# Designing a nanobody against a YciI family protein

The target is a YciI family protein from Actinomycetes.

Target sequence: MRYLILLKSDGDFGMPPTELFTAIGELGAEAVAAGVFVETGGLAPLDGSTLVTLAGGEITVSSEFEQSPAETVAAYTIYDVESVEEVVAWTERFFEVHRKHWPVWSGKAEIRQIFNGM

Starting nanobody, numbered sequentially along the chain: EVQLQASGGGFVQPGGSLRLSCAASGYTGGILLVGWFRQAPGKEREFVSAITSFYGGKTYYADSVKGRFTISRDNSKNTVYLQMNSLRAEDTATYYCAPNPVIYDDSGSYDFKYWGQGTQVTVSS

Backbone model:
Amino acid sequence: MRYLILLKSDGDFGMPPTELFTAIGELGAEAVAAGVFVETGGLAPLDGSTLVTLAGGEITVSSEFEQSPAETVAAYTIYDVESVEEVVAWTERFFEVHRKHWPVWSGKAEIRQIFNGM
Amino acid sequence: EVQLQASGGGFVQPGGSLRLSCAASGYTGGILLVGWFRQAPGKEREFVSAITSFYGGKTYYADSVKGRFTISRDNSKNTVYLQMNSLRAEDTATYYCAPNPVIYDDSGSYDFKYWGQGTQVTVSS
């Protein structure tokens, strides 16, 4: 089963520590070796991004968003696992890495199942 | 396996400009950021600049280059750039780019095999 993990973070936490990148890299390599890693990507800030809306039969294109900064998605990851508990465990390890190496950082992970053809 | 290759170095007079390129080949999945580092003879390798993919595309600069260097990304070319303006003699170094500035190996530690040969920048009158 594939799950989409939406990483949400807001604020200025400074430069990520070098130790954080080592630990995240090691965690990512473990996920690849376990065969659960599908894809990950960072997302551009909303500033400079595009919103296309269809409402009342009208299509509009804008660069203005009414999304709370705390709910803005900064990155995504896709895991292919056998249960949601597996994804939660991987996500907890990701946050433990931040707690250990970058304790000033805070964020949220929204975990949603991907229904292919369902 | 991803490989990053730095290029665009050269000789320039003080106050001049250069643009370095960091081109990716191979699979780029799992790259959280790309960093520029430099090493002058007899000195340790030092951080210059980084651009993240995972933390909202944020950019970071060492204090010594802030305001003079600009890091940017062209995702259509899998390339990160370092625009270096107002160059000084102390900027003379070999410049390297690396994915996730601490490169891991089979033991989980960083390794120079991901740093490549770098590109030489020489600022001299």

Every structure and binding outcome here comes from computation, not from measurement.

## CDR2 and the target's helices and strands

Problem: In trial 1, is the Y55->F variant predicted to bind better than the baseline, the best design so far?

Solution: No, it is predicted to be far worse. Binder Y55 rests against target F21, W102 and W105 and hydrogen-bonds to H98. Phenylalanine keeps the ring but lacks the hydroxyl, and the variant cannot be placed reliably. The hydroxyl therefore seems important.

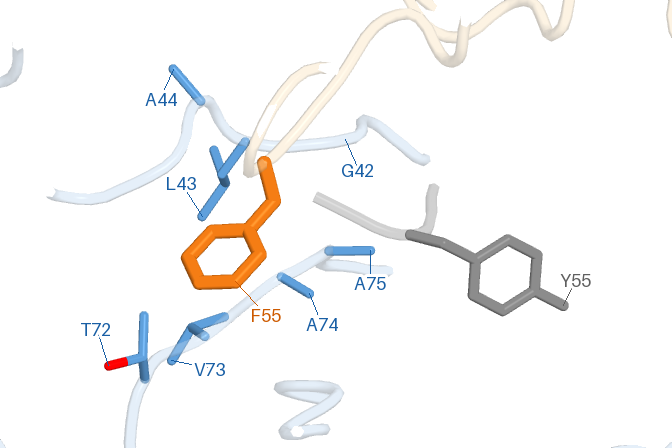
Y55->F laid onto the baseline pose near target G42, L43 and A74, with the old side chain gray, the new one orange and target residues blue. Only one of the repeated predictions is pictured each time, with dashes for its possible hydrogen bonds; the description keeps to bonds found in a majority of the models.

Problem: In trial 2, is F54->L a predicted gain, loss or neutral change for binding?

Solution: A loss. Binder F54 lies against target L7, T40, A75 and F94, a mostly nonpolar patch. With leucine, no dependable pose emerges. A smaller, branched side chain probably fills this space less well than a flat ring.

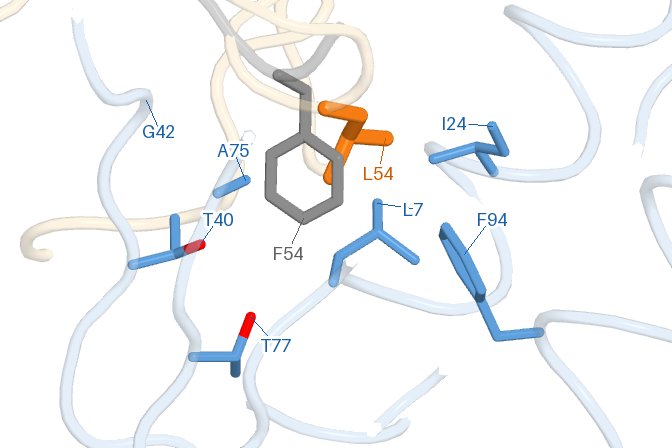
F54->L with target L7, T40, A75 and F94.

Problem: In trial 3, does G56->D outperform the baseline in predicted binding?

Solution: No, it underperforms. Binder G56 only grazes target L43, P45 and A74, and the variant's placement is uncertain. Aspartate may put a charge beside nonpolar groups, or restrict a turn that needs glycine's flexibility.

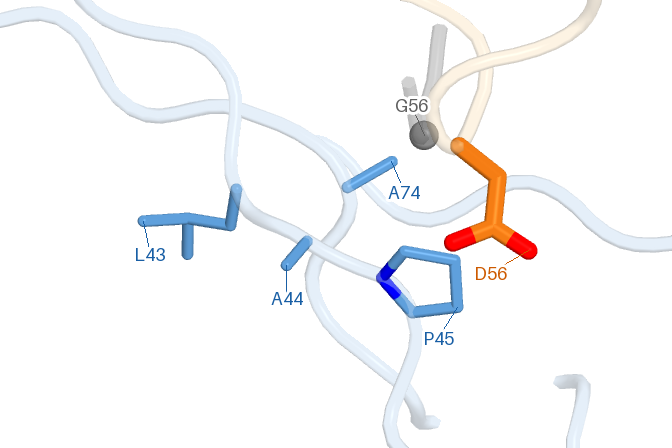
G56->D with target L43, P45 and A74.

Problem: In trial 4, would Y55->S be expected to raise or lower binding?

Solution: Lower it, most likely by a lot, and no reliable pose is found. Serine has a hydroxyl but is probably too short to reach target H98 or cover W102 and W105. Taken with trial 1, this suggests that the binder needs both ring and hydroxyl here.

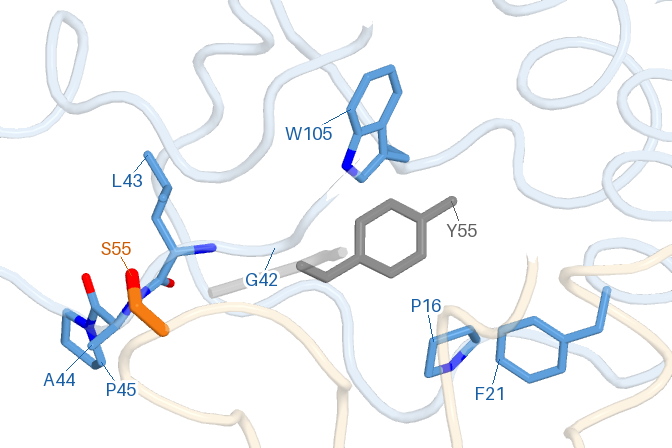
Y55->S laid onto the baseline pose near target P16, F21 and W105.

Problem: In trial 5, is S53->T predicted to give the better binder?

Solution: No, it is predicted to be comparable. Either residue merely brushes target G42, L43 and A74, so the extra methyl group seems to add little. Binder T52 gains contact with target P16, while binder F54 leaves target T40 and binder K58 loses its hydrogen bond to the target's G11 backbone. The baseline stays.

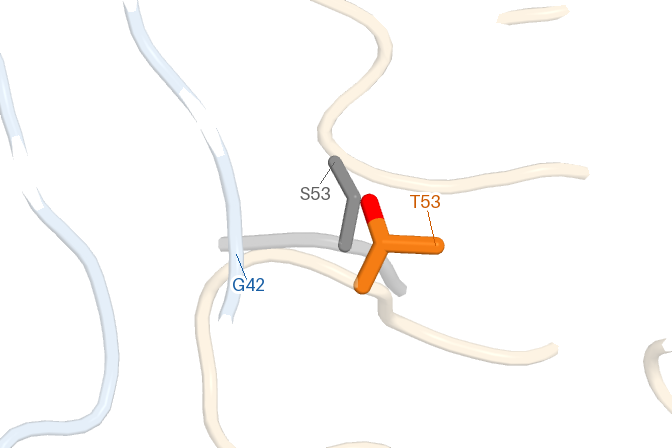
S53->T with target G42.

## Across the loops and framework

Problem: In trial 6, do L32->Y, A50->I, Y104->F and G108->D together make a predicted gain, loss or neutral change?

Solution: A loss, with no trustworthy pose. In the baseline, binder L32 in CDR1 meets target I24, and binder A50 in CDR2 skims target M15. Y104 and G108 in CDR3 make no lasting contact. Larger side chains at 32 or 50 could crowd the interface, but no single replacement can be blamed.

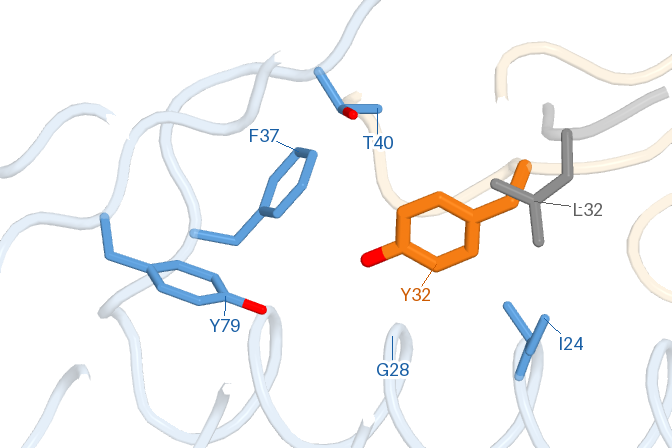
L32->Y with target I24, G28 and F37.

Problem: In trial 7, does the variant with T52->I, S53->G, Y104->K and F112->Y outperform the baseline in predicted binding?

Solution: No, it underperforms, and its position on the target is unclear. Of these binder residues, only S53 regularly approaches the target, and only lightly. The contacts do not explain the result.

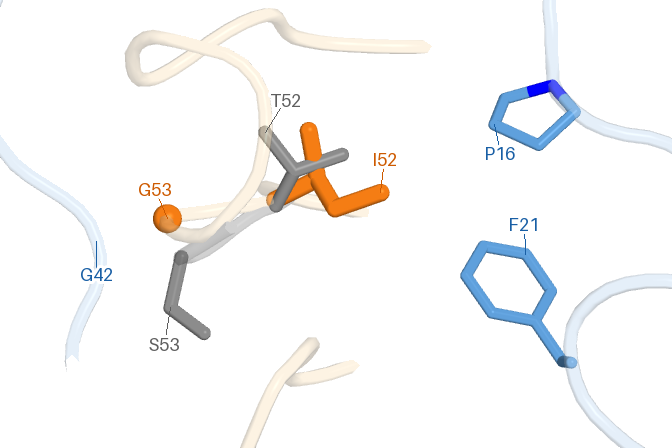
S53->G and T52->I with target P16, F21 and G42.

## The target's loop at G14 to P16

Problem: In trial 8, would K58->Y be expected to raise or lower binding?

Solution: Raise it, most likely. Binder K58 in CDR2 hydrogen-bonds to the target's G11 backbone. Tyrosine bonds to the G14 backbone instead and lies along G14, M15 and P16. Its ring plausibly suits this loop by covering nonpolar surface while keeping a polar link.

The pose shifts. Binder T52 now meets target F21, binder Y55 rests on target H98, and framework Y60 bonds to the target's P16 backbone. Binder F47 loses target M15, and Y60 loses G14. This variant becomes the baseline.

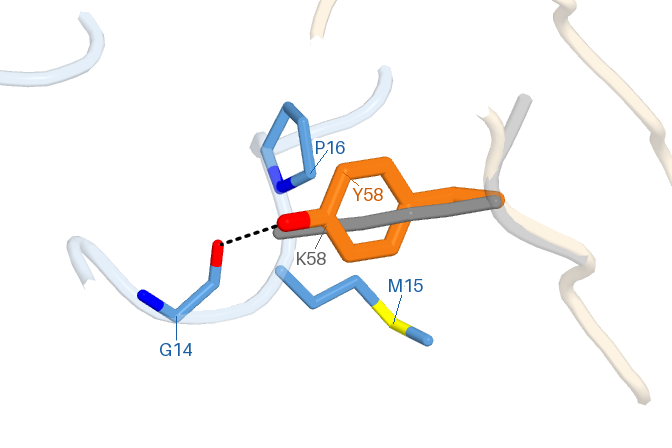
K58->Y with target G14, M15 and P16, the old binder laid onto the new pose.

## CDR1, CDR3 and the helix around T22

Problem: In trial 9, is the variant with G30->L, T52->S, V102->T and D111->E predicted to be the better binder?

Solution: Yes, it is predicted to be better. Binder G30 in CDR1 has no stable contact, whereas leucine reaches target G28 and F37. Binder V102 in CDR3 only grazes target T22, whereas threonine, similar in shape but polar, hydrogen-bonds to it and touches E19. Binder position 52 stays against target F21, and 111 stays clear of the target.

Binder Y27 and Y55 also pick up target F37 and L7 respectively, and the binder's N100 backbone bonds to T22. L30 and T102 are plausible contributors, but neither is tested alone. All four replacements enter the baseline.

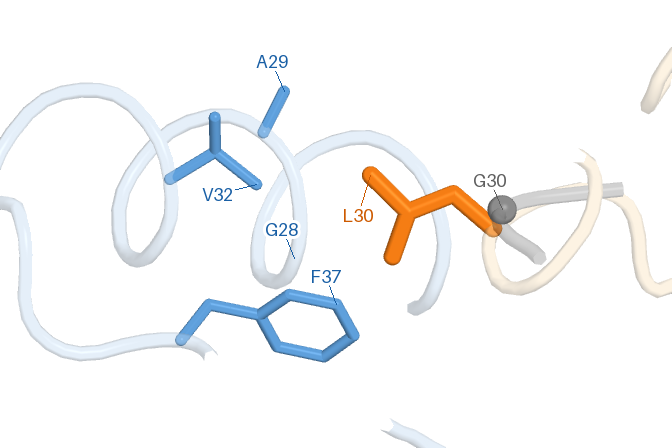
G30->L with target G28, A29, V32 and F37.

Problem: In trial 10, do G29->W, L32->F, S52->H and N100->T make a predicted gain, loss or neutral change?

Solution: A large loss, leaving no credible pose. In the baseline, binder G29 skims target T40, L32 sits on F21 and I24, S52 meets F21, and the N100 backbone bonds to T22. The added bulk at 29, 32 and 52 may overfill the interface, though the effects cannot be separated.

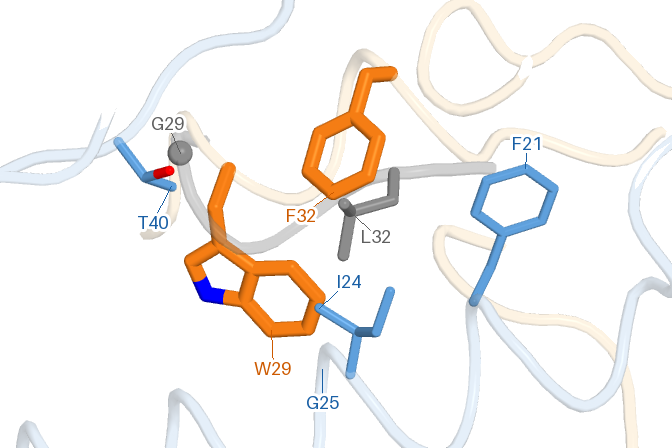
L32->F and G29->W laid onto the baseline pose near target F21, I24 and T40.

Problem: In trial 11, does I103->F outperform the baseline in predicted binding?

Solution: No, it underperforms. Binder I103 in CDR3 leans on target T18 and bonds to it through its own backbone. Phenylalanine keeps the contact but loses the hydrogen bond, although binder T102 gains packing against target T22. The larger ring may nudge the backbone out of position.

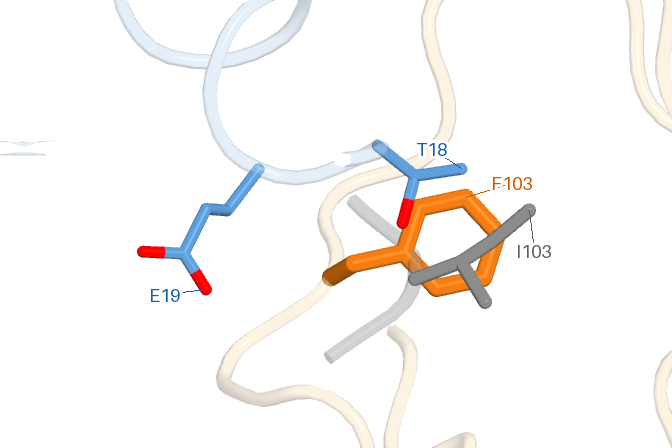
I103->F with target T18 and E19, the old binder laid onto the new pose.

## The aromatic residues of CDR1 and CDR2

Problem: In trial 12, would Y27->W, S53->Y, F54->K and Y55->I be expected to raise or lower binding?

Solution: Lower it, most likely by a wide margin, and the variant has no settled pose. In the baseline, binder Y27 touches target F37 and bonds to the T40 backbone, while S53 brushes G42. Binder F54 covers target F21, G42 and A75, and Y55 bonds to H98 amid L7, P16, W102 and W105. Losing both CDR2 rings and putting a charge on a nonpolar patch are likely costs, but this trial isolates neither.

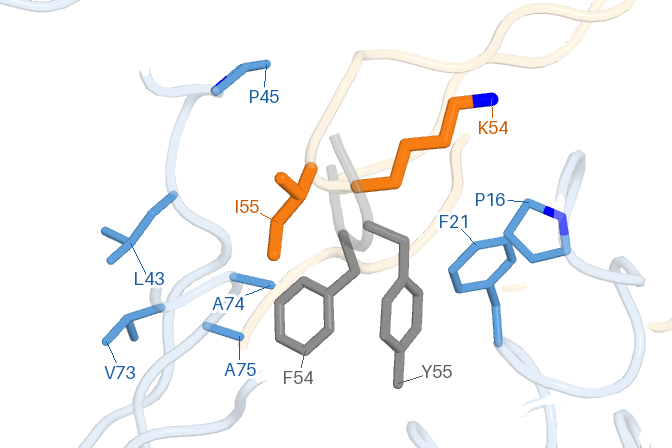
Y55->I and F54->K laid onto the baseline pose near target P16, F21 and A75.

Problem: In trial 13, is Y55->I alone predicted to give the better binder?

Solution: No, it is predicted to be far worse. The binder adopts a different pose, with isoleucine against target W90, T91 and F94, away from H98, W102 and W105. Like phenylalanine and serine, it cannot supply both ring and hydroxyl, which probably anchor the baseline pose.

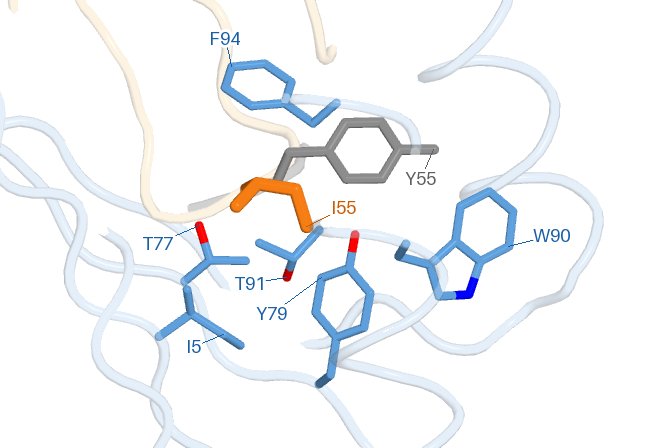
Y55->I with target W90, T91 and F94, the old binder laid onto the new pose.

Problem: In trial 14, is G29->F a predicted gain, loss or neutral change?

Solution: A gain. Binder G29 hardly reaches target T40, while phenylalanine settles against both F37 and T40. Binder Y27 moves from target F37 to V32, and binder L30 adds target A29 and V32. The binder's P101 backbone loses a hydrogen bond to target T22, a cost apparently outweighed by the wider nonpolar contact. F29 joins the baseline.

Tryptophan at this position is tested only with other replacements, in trial 10, so its own effect is unknown.

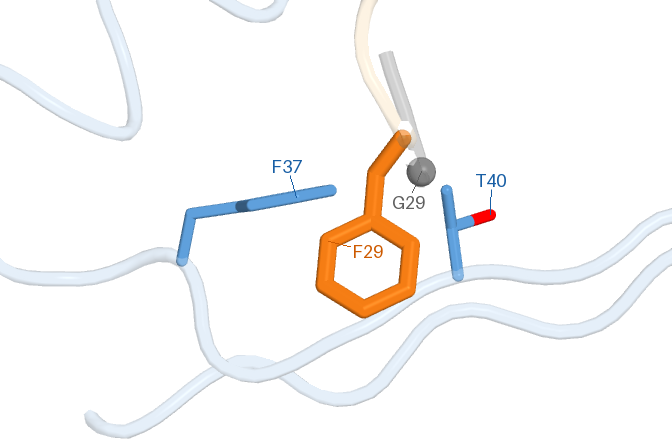
G29->F with target F37 and T40.

## The outer part of CDR3

Problem: In trial 15, does S109->R outperform the baseline in predicted binding?

Solution: No, they perform alike. Neither side chain at binder position 109 keeps contact with the target, so the added charge presumably finds no partner. The baseline stays.

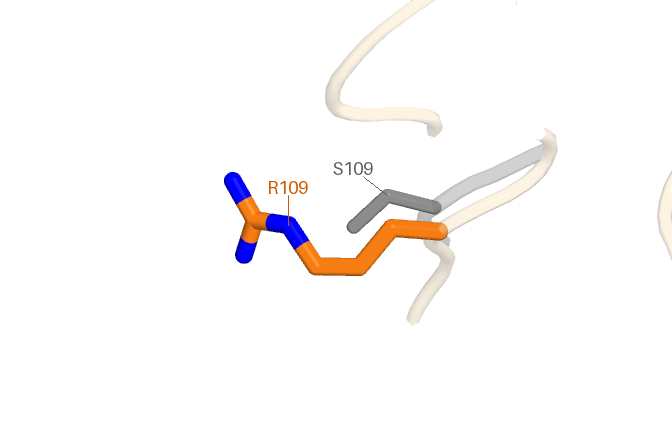
S109->R, with no target residue near enough to draw.

## What this target wants from a binder

The best design comes from trial 14 and carries G29->F, G30->L, T52->S, K58->Y, V102->T and D111->E. It is predicted to bind far better than the start, with moderate confidence in the modelled interface.

Final sequence: EVQLQASGGGFVQPGGSLRLSCAASGYTFLILLVGWFRQAPGKEREFVSAISSFYGGYTYYADSVKGRFTISRDNSKNTVYLQMNSLRAEDTATYYCAPNPTIYDDSGSYEFKYWGQGTQVTVSS

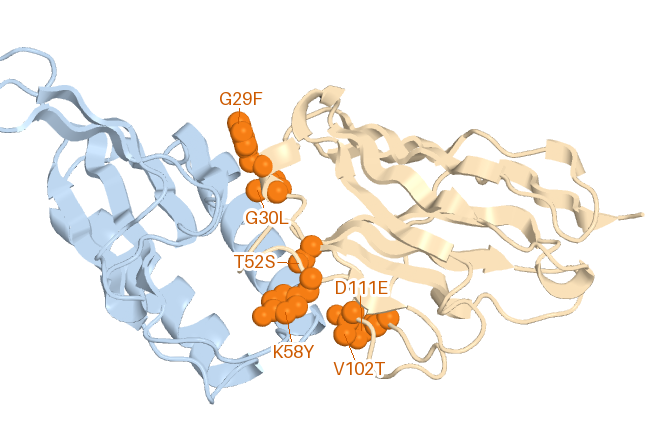
The final complex, with the target pale blue, the binder pale orange and side chains that differ from the start as orange spheres.

The predictions favor an aromatic CDR2. Binder position 55 needs tyrosine, hydrogen-bonded to target H98 beside W102 and W105. Position 54 prefers phenylalanine against target L7, F21, I24, A75 and F94. Tyrosine at binder position 58 works with framework Y60 to cover the target's G14 to P16 loop and bond to its backbone.

In CDR1, they favor nonpolar side chains: binder F29 on target F37 and T40, L30 on G28, A29 and V32, and L32 and L33 around F21. In CDR3, they favor keeping the hydrogen bonds from binder T102 and the N100 backbone to target T22, and from the I103 backbone to T18. Support for L30 and T102 comes only from a combined trial.

The predictions argue against replacing binder Y55, or putting leucine at 54, aspartate at 56 or phenylalanine at 103. Aromatic residues at binder position 32 are suspect, though tried only in combination. Threonine at 53 and arginine at 109 offer no predicted benefit.